Our target was a 2Fe-2S ferredoxin-type domain-containing protein from the bacterial candidate phyla. The site consisted mostly of loops, one rich in cysteine and threonine, bordered by a short stretch of helix and a few strand residues.

Here is the target: MSHVMFHYNGQKKVVEGKEGETLLNIAINNAIPMEHACGGNGFCTTCMCKVKNGMEHCSKRNDREENMGITKDPYRLGCQTRVNGTGDVVVEVTD

And here is the 75-residue minibinder we started from: WSESEYRFSPREIRLLEERARRNPGRAFRDLVRAIKQGSAEAMERFLRKHPNVYSERSLRKHLRNFKILLRELMQ

This is the structural model for those sequences.
Amino acid sequence: MSHVMFHYNGQKKVVEGKEGETLLNIAINNAIPMEHACGGNGFCTTCMCKVKNGMEHCSKRNDREENMGITKDPYRLGCQTRVNGTGDVVVEVTD
Amino acid sequence: WSESEYRFSPREIRLLEERARRNPGRAFRDLVRAIKQGSAEAMERFLRKHPNVYSERSLRKHLRNFKILLRELMQ
């Protein structure tokens, strides 16, 4: 179990993230706005976010992220990024 | 739609075409085709073809994000 701090719309909120949950699902479950036009399938960039801190506590980038061009820190797809449960993560929701 | 929202450079379009070959699905390939057409009408046709995937707002965000990512790749 780890905590995720979301920065969004000039606010911040710290919530629990269960090992294996995606950043998108954690955001949805805690009423944090994150767009997901393709339904969380990794075929669009609307759930793109910045992992400001704790990238080492997130899953490795996958082929869907690479195909969207998301290969460099701090950018991740929120629907493809799972928390490992090894530490805390700070996420900026873009837009 | 403003031109800056749907206009991509030839180099950016080539990078998007390369991504499309990795088989990201029909909607992505159709989007790259619309980008190559390069008009607001092409964007509207794409939205009508894929009404359950994108709203106009989410498509605009997606295109902005692609430009960010493509610029990072070209550095």
């Amino acid at each position: 179990m780890s905590h995720v701090m979301f920065h969004y719309n000039g606010q911040k909120k710290v919530v629990e993230g269960k090992e294996g949950e995606t950043l998108l699902n954690i955001a949805i479950n805690n009423a944090i706005p994150m767009e997901h036009a393709c339904g969380g399938n990794g075929f669009c960039t609307t759930c793109m976010c910045k992992v400001k801190n704790g990238m080492e506590h997130c899953s490795k980038r996958n082929d869907r992220e690479e195909n969207m061009g998301i290969t460099k820190d701090p950018y991740r797809l929120g629907c493809q990024t799972r928390v490992n449960g090894t530490g805390d993560v700070v996420v900026e929701v873009t837009d | 739609w403003s031109e800056s929202e749907y206009r991509f450079s030839p180099r950016e379009i080539r990078l998007l075409e390369e991504r499309a070959r990795r088989n990201p699905g029909r909607a992505f390939r159709d989007l790259v085709r619309a980008i190559k057409q390069g008009s607001a009408e092409a964007m509207e046709r794409f939205l009508r073809k894929h009404p359950n995937v994108y709203s106009e707002r989410s498509l605009r965000k997606h295109l902005r994000n692609f430009k960010i990512l493509l610029r990072e790749l070209m550095q």

Every structure and outcome that follows was predicted by computer, and none was tested at the bench. Each variant was built on the best design so far, the baseline, and compared with it. Mutations always refer to the binder.

## Variant 1: position 7

We began with p.Arg7Leu, at a loop arginine that had no lasting contact with the target. Predicted affinity was essentially unchanged, so the baseline stayed. The variant could not be placed reliably on the target, but this position probably mattered little.

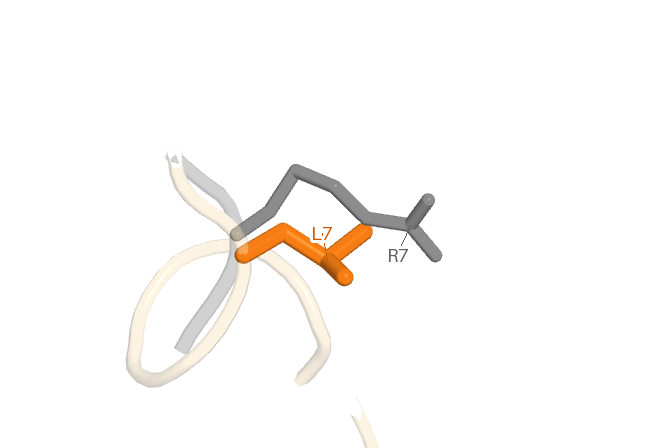
Here is p.Arg7Leu, old side chain gray and new orange; target residues, blue in other close-ups, are too distant to appear. Dashes in these pictures mark polar contacts in a single prediction; a bond that most other predictions lack is treated as absent in the text.

## Variant 2: position 19

Next, p.Arg19Glu replaced a first-helix arginine that hydrogen-bonded to the backbone of target Asn67. Modelled binding was weaker than the baseline's, and the arginine stayed. No dependable structure emerged, but glutamate cannot donate a hydrogen bond as arginine does, and target Glu66 may have repelled it.

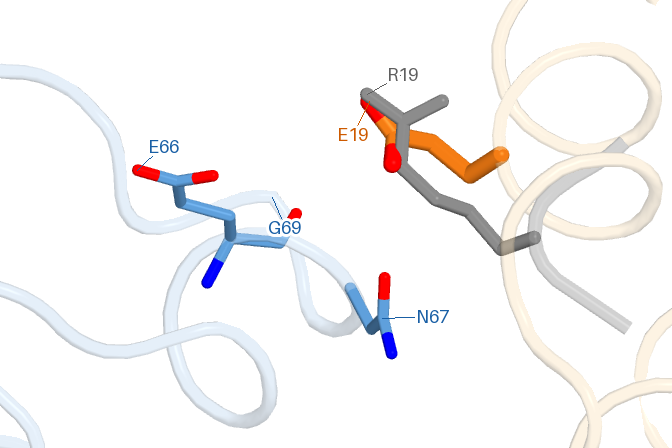
Here is p.Arg19Glu beside target Glu66, Asn67 and Gly69.

## Variant 3: position 22

One turn along, p.Arg22Glu changed an arginine that only grazed target Asn67. The predicted association seemed to hold, and the baseline stood. The new contacts were uncertain; presumably so marginal a position could tolerate either charge.

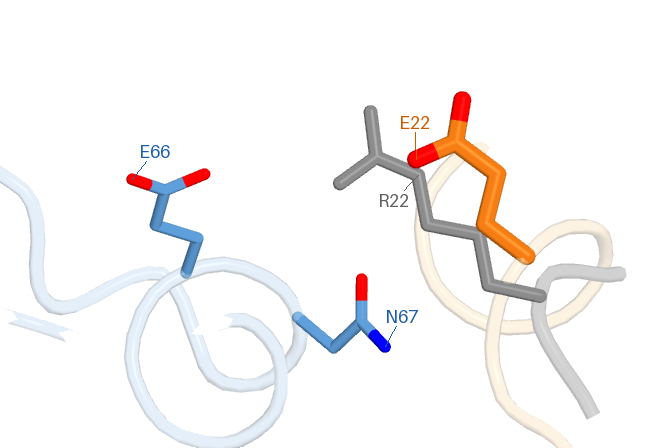
This is p.Arg22Glu near target Glu66 and Asn67.

## Variant 4: position 62

In the fourth helix, p.His62Glu replaced a histidine that lay against target Cys44 and Thr45 and hydrogen-bonded to the latter. Relative to the baseline, this variant was predicted to bind far better, and it took over.

The glutamate kept hydrogen bonds to Thr45 and also reached target Thr46, bonding to its backbone. Elsewhere, binder Asn23 engaged target Phe43, though binder Tyr54 and Phe66 lost some packing. Why glutamate? A carboxylate readily accepts hydrogen bonds from backbone amides and threonine hydroxyls, which probably suited this loop.

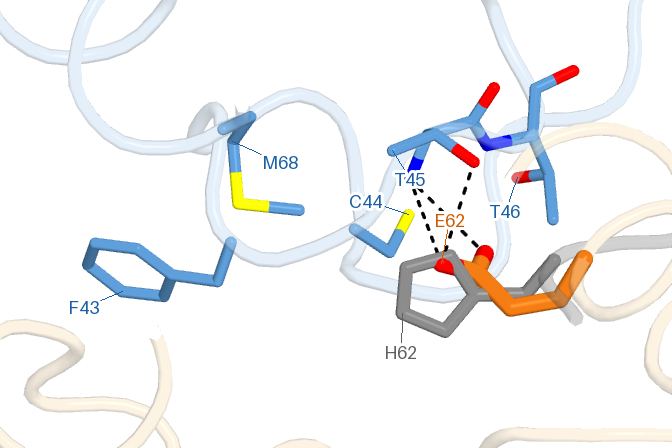
We see p.His62Glu with target Cys44, Thr45 and Thr46.

## Variant 5: positions 53 and 73

In p.Val53Leu/p.Leu73Phe, the original loop valine touched target Ala37, and the fourth-helix leucine met target Lys72 and Tyr75. The computed grip was about the same, and neither mutation was kept. Binder Phe73 added packing against target Gly69 and Ile70, while Leu53 hardly reached Ala37, so the effects may have cancelled.

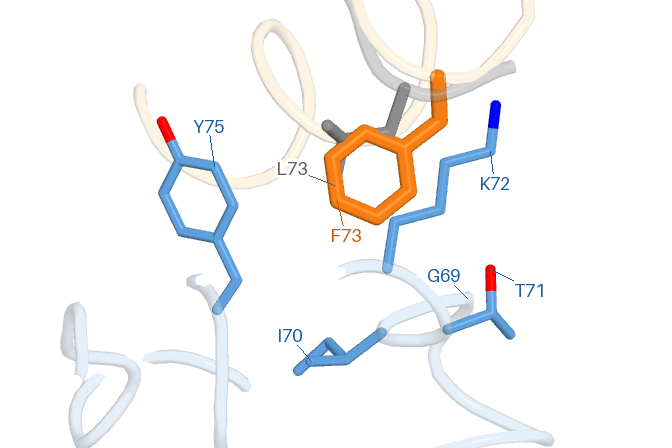
Here is p.Leu73Phe with target Gly69, Ile70, Lys72 and Tyr75.

## Variant 6: position 68

Then came p.Ile68Trp, where a fourth-helix isoleucine rested on target Met48 and Tyr75. Predicted binding worsened, leaving the baseline in place. Tryptophan retained only Tyr75, and binder Leu73 lost its contact with that tyrosine. The broad ring probably fitted less well than the compact isoleucine.

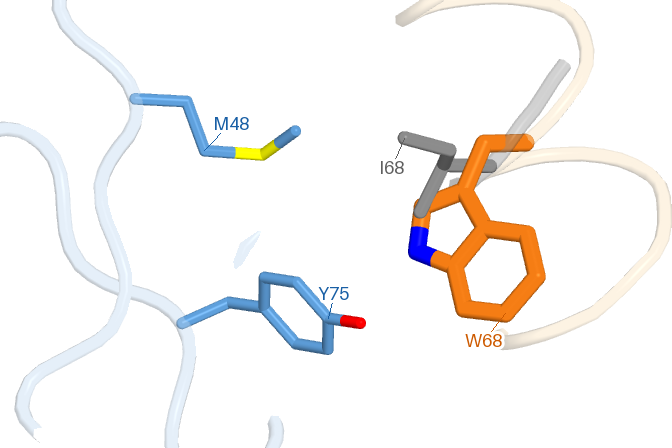
This is p.Ile68Trp beside target Met48 and Tyr75.

## Variant 7: position 69

Next door, p.Leu69Val shortened a leucine that leaned on target Met48 and Ile70. The result was a predicted gain in affinity, and a new baseline. Valine touched target Gly69 instead, and some contacts elsewhere disappeared. The contacts alone did not explain the gain, though a smaller side chain may have eased crowding.

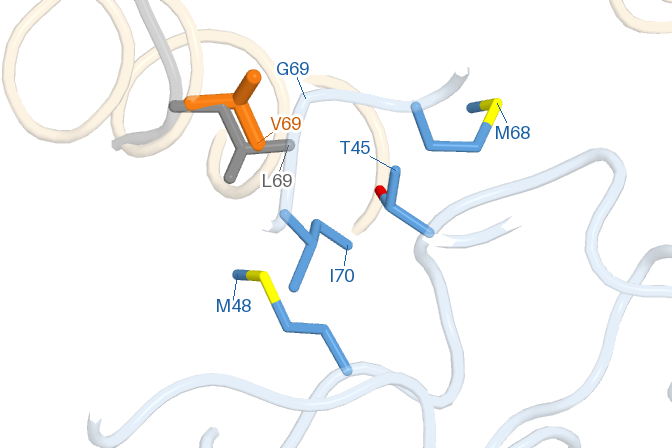
We see p.Leu69Val with target Met48, Gly69 and Ile70.

## Variant 8: positions 22, 62 and 68

Before p.Arg22Val/p.Glu62Arg/p.Ile68Leu, the arginine brushed target Asn67, the glutamate bonded to target Thr45 and Thr46, and the isoleucine covered target Met48 and Tyr75. Modelled binding was far weaker than the baseline's, and all three mutations were dropped. No reliable complex was obtained. Charge reversal at position 62 was the chief suspect, but this variant could not isolate it.

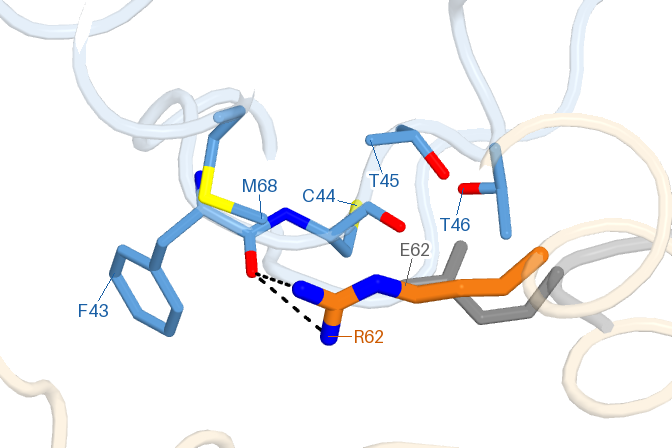
Here is p.Glu62Arg near target Cys44, Thr45 and Thr46.

## Variant 9: position 19

With p.Arg19Trp, the binder exchanged an arginine that touched and hydrogen-bonded to target Asn67. The computed association appeared steady, so the baseline remained. Tryptophan spread across target Asn67, Met68 and Gly69, suggesting that packing could make up for the missing hydrogen bond.

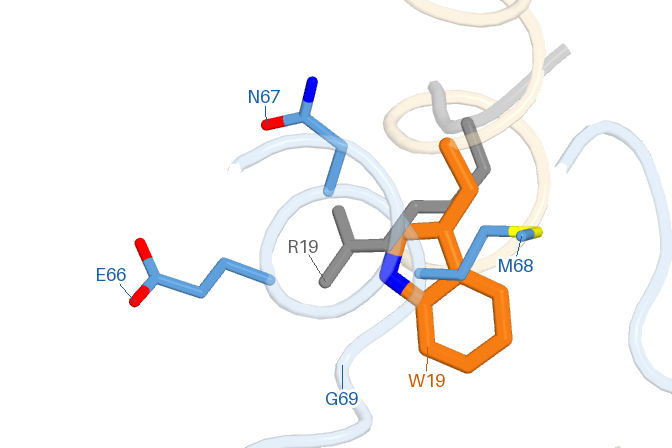
This is p.Arg19Trp with target Asn67, Met68 and Gly69.

## Variant 10: positions 19 and 25

The pair p.Arg19Ile/p.Gly25Ser changed that same arginine at Asn67 and a loop glycine that skimmed target Phe43. By prediction, it probably bound better, and it became the baseline.

Isoleucine settled against target Met68, while serine still scarcely met Phe43. Binder Arg64 gained a salt bridge to target Asp95, and binder Val69 reached target Met48 and Ile70. Nonpolar packing on methionine was a plausible reason, although neither mutation was tried alone.

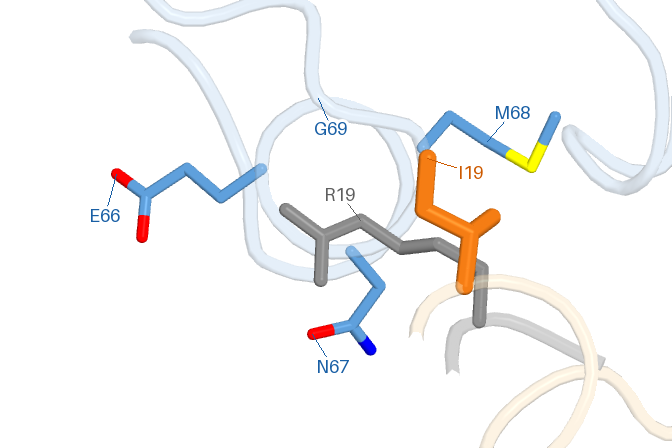
We see p.Arg19Ile beside target Asn67 and Met68.

## Variant 11: position 69

Now consider p.Val69Trp, at a valine nestled among target Met48, Gly69 and Ile70. The modelled grip was far worse, and valine stayed. Tryptophan hydrogen-bonded to target Thr45 and packed against it, Met48 and Ile70, but binder Phe66 lost its hold on Thr45. With valine ahead of leucine too, space here seemed limited.

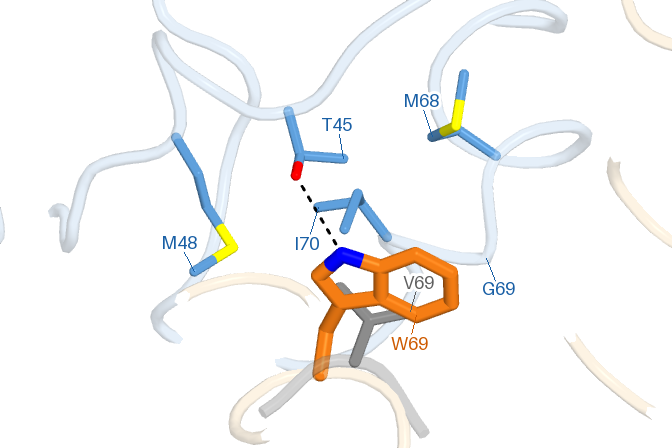
Here is p.Val69Trp with target Thr45, Met48 and Ile70.

## Variant 12: positions 19 and 23

In p.Ile19Gln/p.Asn23Glu, the original isoleucine touched target Met68, and the loop asparagine lay against target Phe43, bonding to its backbone. Predicted binding worsened sharply, and the pair was discarded.

Glutamine kept Met68 and bonded to the backbone of target Asn67. Glutamate left Phe43 for a salt bridge with the target's Arg64, while the binder's own Arg64 lost its bridge to target Asp95. Losing Phe43 may have been costly, but either mutation could have contributed.

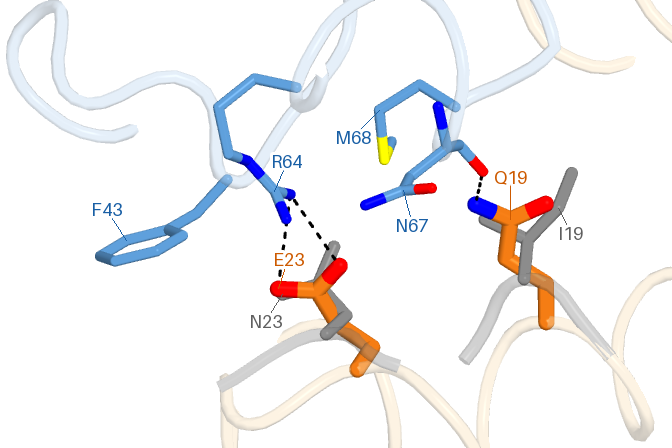
This is p.Ile19Gln/p.Asn23Glu with target Phe43, Arg64, Asn67 and Met68.

## Variant 13: positions 22, 57 and 64

Three arginines changed in p.Arg22Lys/p.Arg57Met/p.Arg64Leu. The first grazed target Asn67; in the fourth helix, the second formed salt bridges with target Glu35 and Asp95, and the third with Asp95. Computed affinity fell, and the baseline stood. Lysine packed against Asn67, but methionine found no stable partner and leucine hardly met Asp95. Removing positive charge opposite these acids was the likely cost.

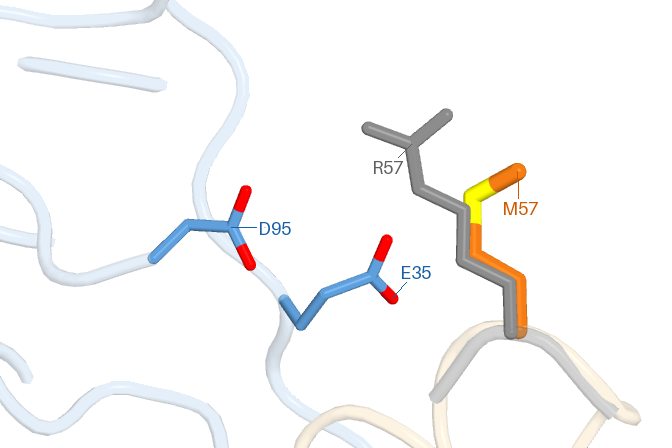
We see p.Arg57Met near target Glu35 and Asp95.

## Variant 14: positions 25, 66 and 67

Before p.Ser25Met/p.Phe66Leu/p.Lys67Arg, the loop serine brushed target Phe43, the fourth-helix phenylalanine rested on target Thr45, and the neighboring lysine had no regular partner. Predicted binding was stronger than the baseline's, and all three mutations were carried forward.

Methionine packed against target Cys38 and Phe43, leucine only grazed Thr45, and arginine remained unengaged. Binder Asn65 gained a hydrogen bond to target Thr94, while binder Glu62 lost its bond to target Thr46, and binder Arg64 its salt bridge. The new nonpolar packing may have outweighed those losses, though the credit could not be divided.

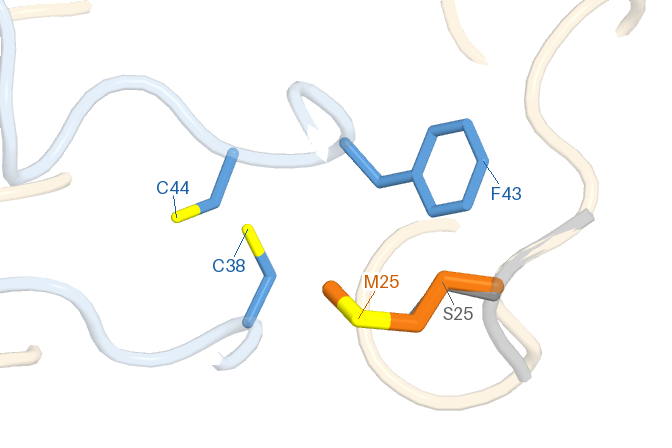
Here is p.Ser25Met with target Cys38, Phe43 and Cys44.

## Variant 15: position 28

In the second helix, p.Phe28Met replaced a ring that sat against target Met68. The modelled association seemed to hold, and phenylalanine stayed. Methionine touched target Cys44 instead, while binder Arg22 and Asn23 lost some packing. It looked like a roughly even trade.

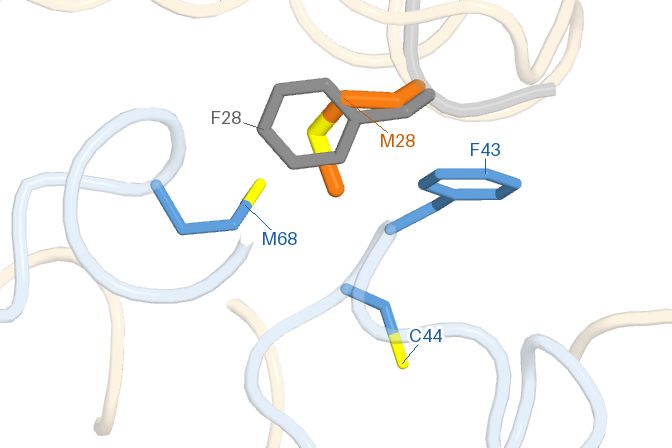
This is p.Phe28Met near target Phe43, Cys44 and Met68.

## Variant 16: position 62

The mutation p.Glu62Lys replaced the glutamate that lay along target Cys44 to Thr46 and hydrogen-bonded to Thr45. Relative to the baseline, it was expected to bind far worse, and it was dropped. Its placement was uncertain, but lysine, like arginine, is positive and donates hydrogen bonds, whereas this loop apparently preferred a negative acceptor.

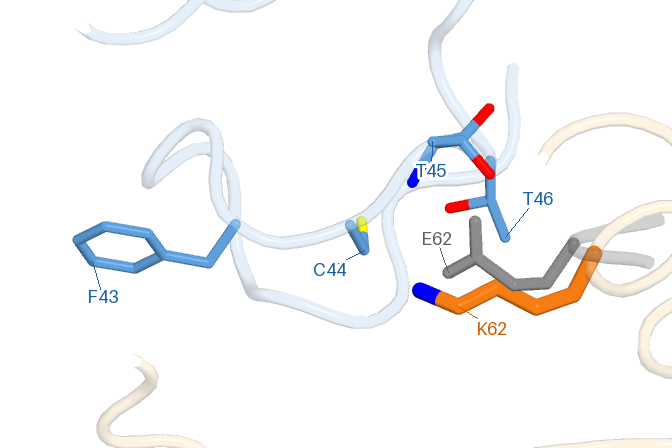
We see p.Glu62Lys beside target Cys44, Thr45 and Thr46.

## What this target asked of a binder

The best design was variant 14, predicted to bind far better than the start, with a confidently modelled interface. It carried p.Arg19Ile/p.Gly25Met/p.His62Glu/p.Phe66Leu/p.Lys67Arg/p.Leu69Val.

Here is its sequence: WSESEYRFSPREIRLLEEIARRNPMRAFRDLVRAIKQGSAEAMERFLRKHPNVYSERSLRKELRNLRIVLRELMQ

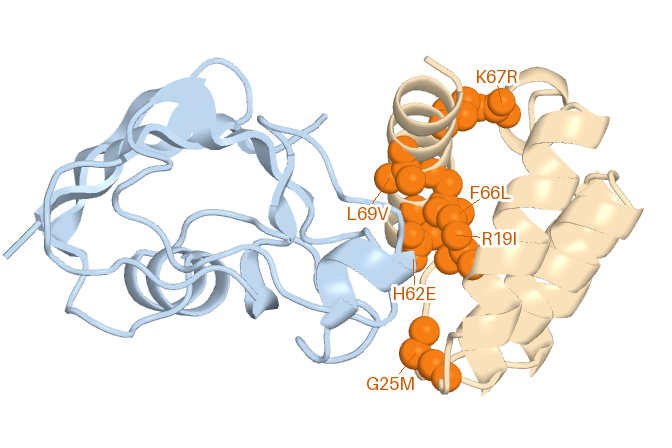
The whole complex has the target in pale blue and the binder in pale orange, with changed side chains as orange spheres.

Above all, the predictions favored glutamate at binder position 62, facing the target's Cys44 to Thr46 loop. They also favored compact nonpolar side chains nearby: binder Ile68 on target Met48 and Tyr75, and binder Val69 on target Gly69 and Ile70. Binder Asn65 supplied hydrogen bonds but was never varied.

Less certainly, since these came from combined mutations, they favored nonpolar Ile19 and Met25 against target Met68 and Phe43, Asn23 bonding to the Phe43 backbone, and arginines at binder positions 57 and 64 near target Glu35 and Asp95. They argued against glutamate at 19, tryptophan at 68 or 69, and positive charge at 62.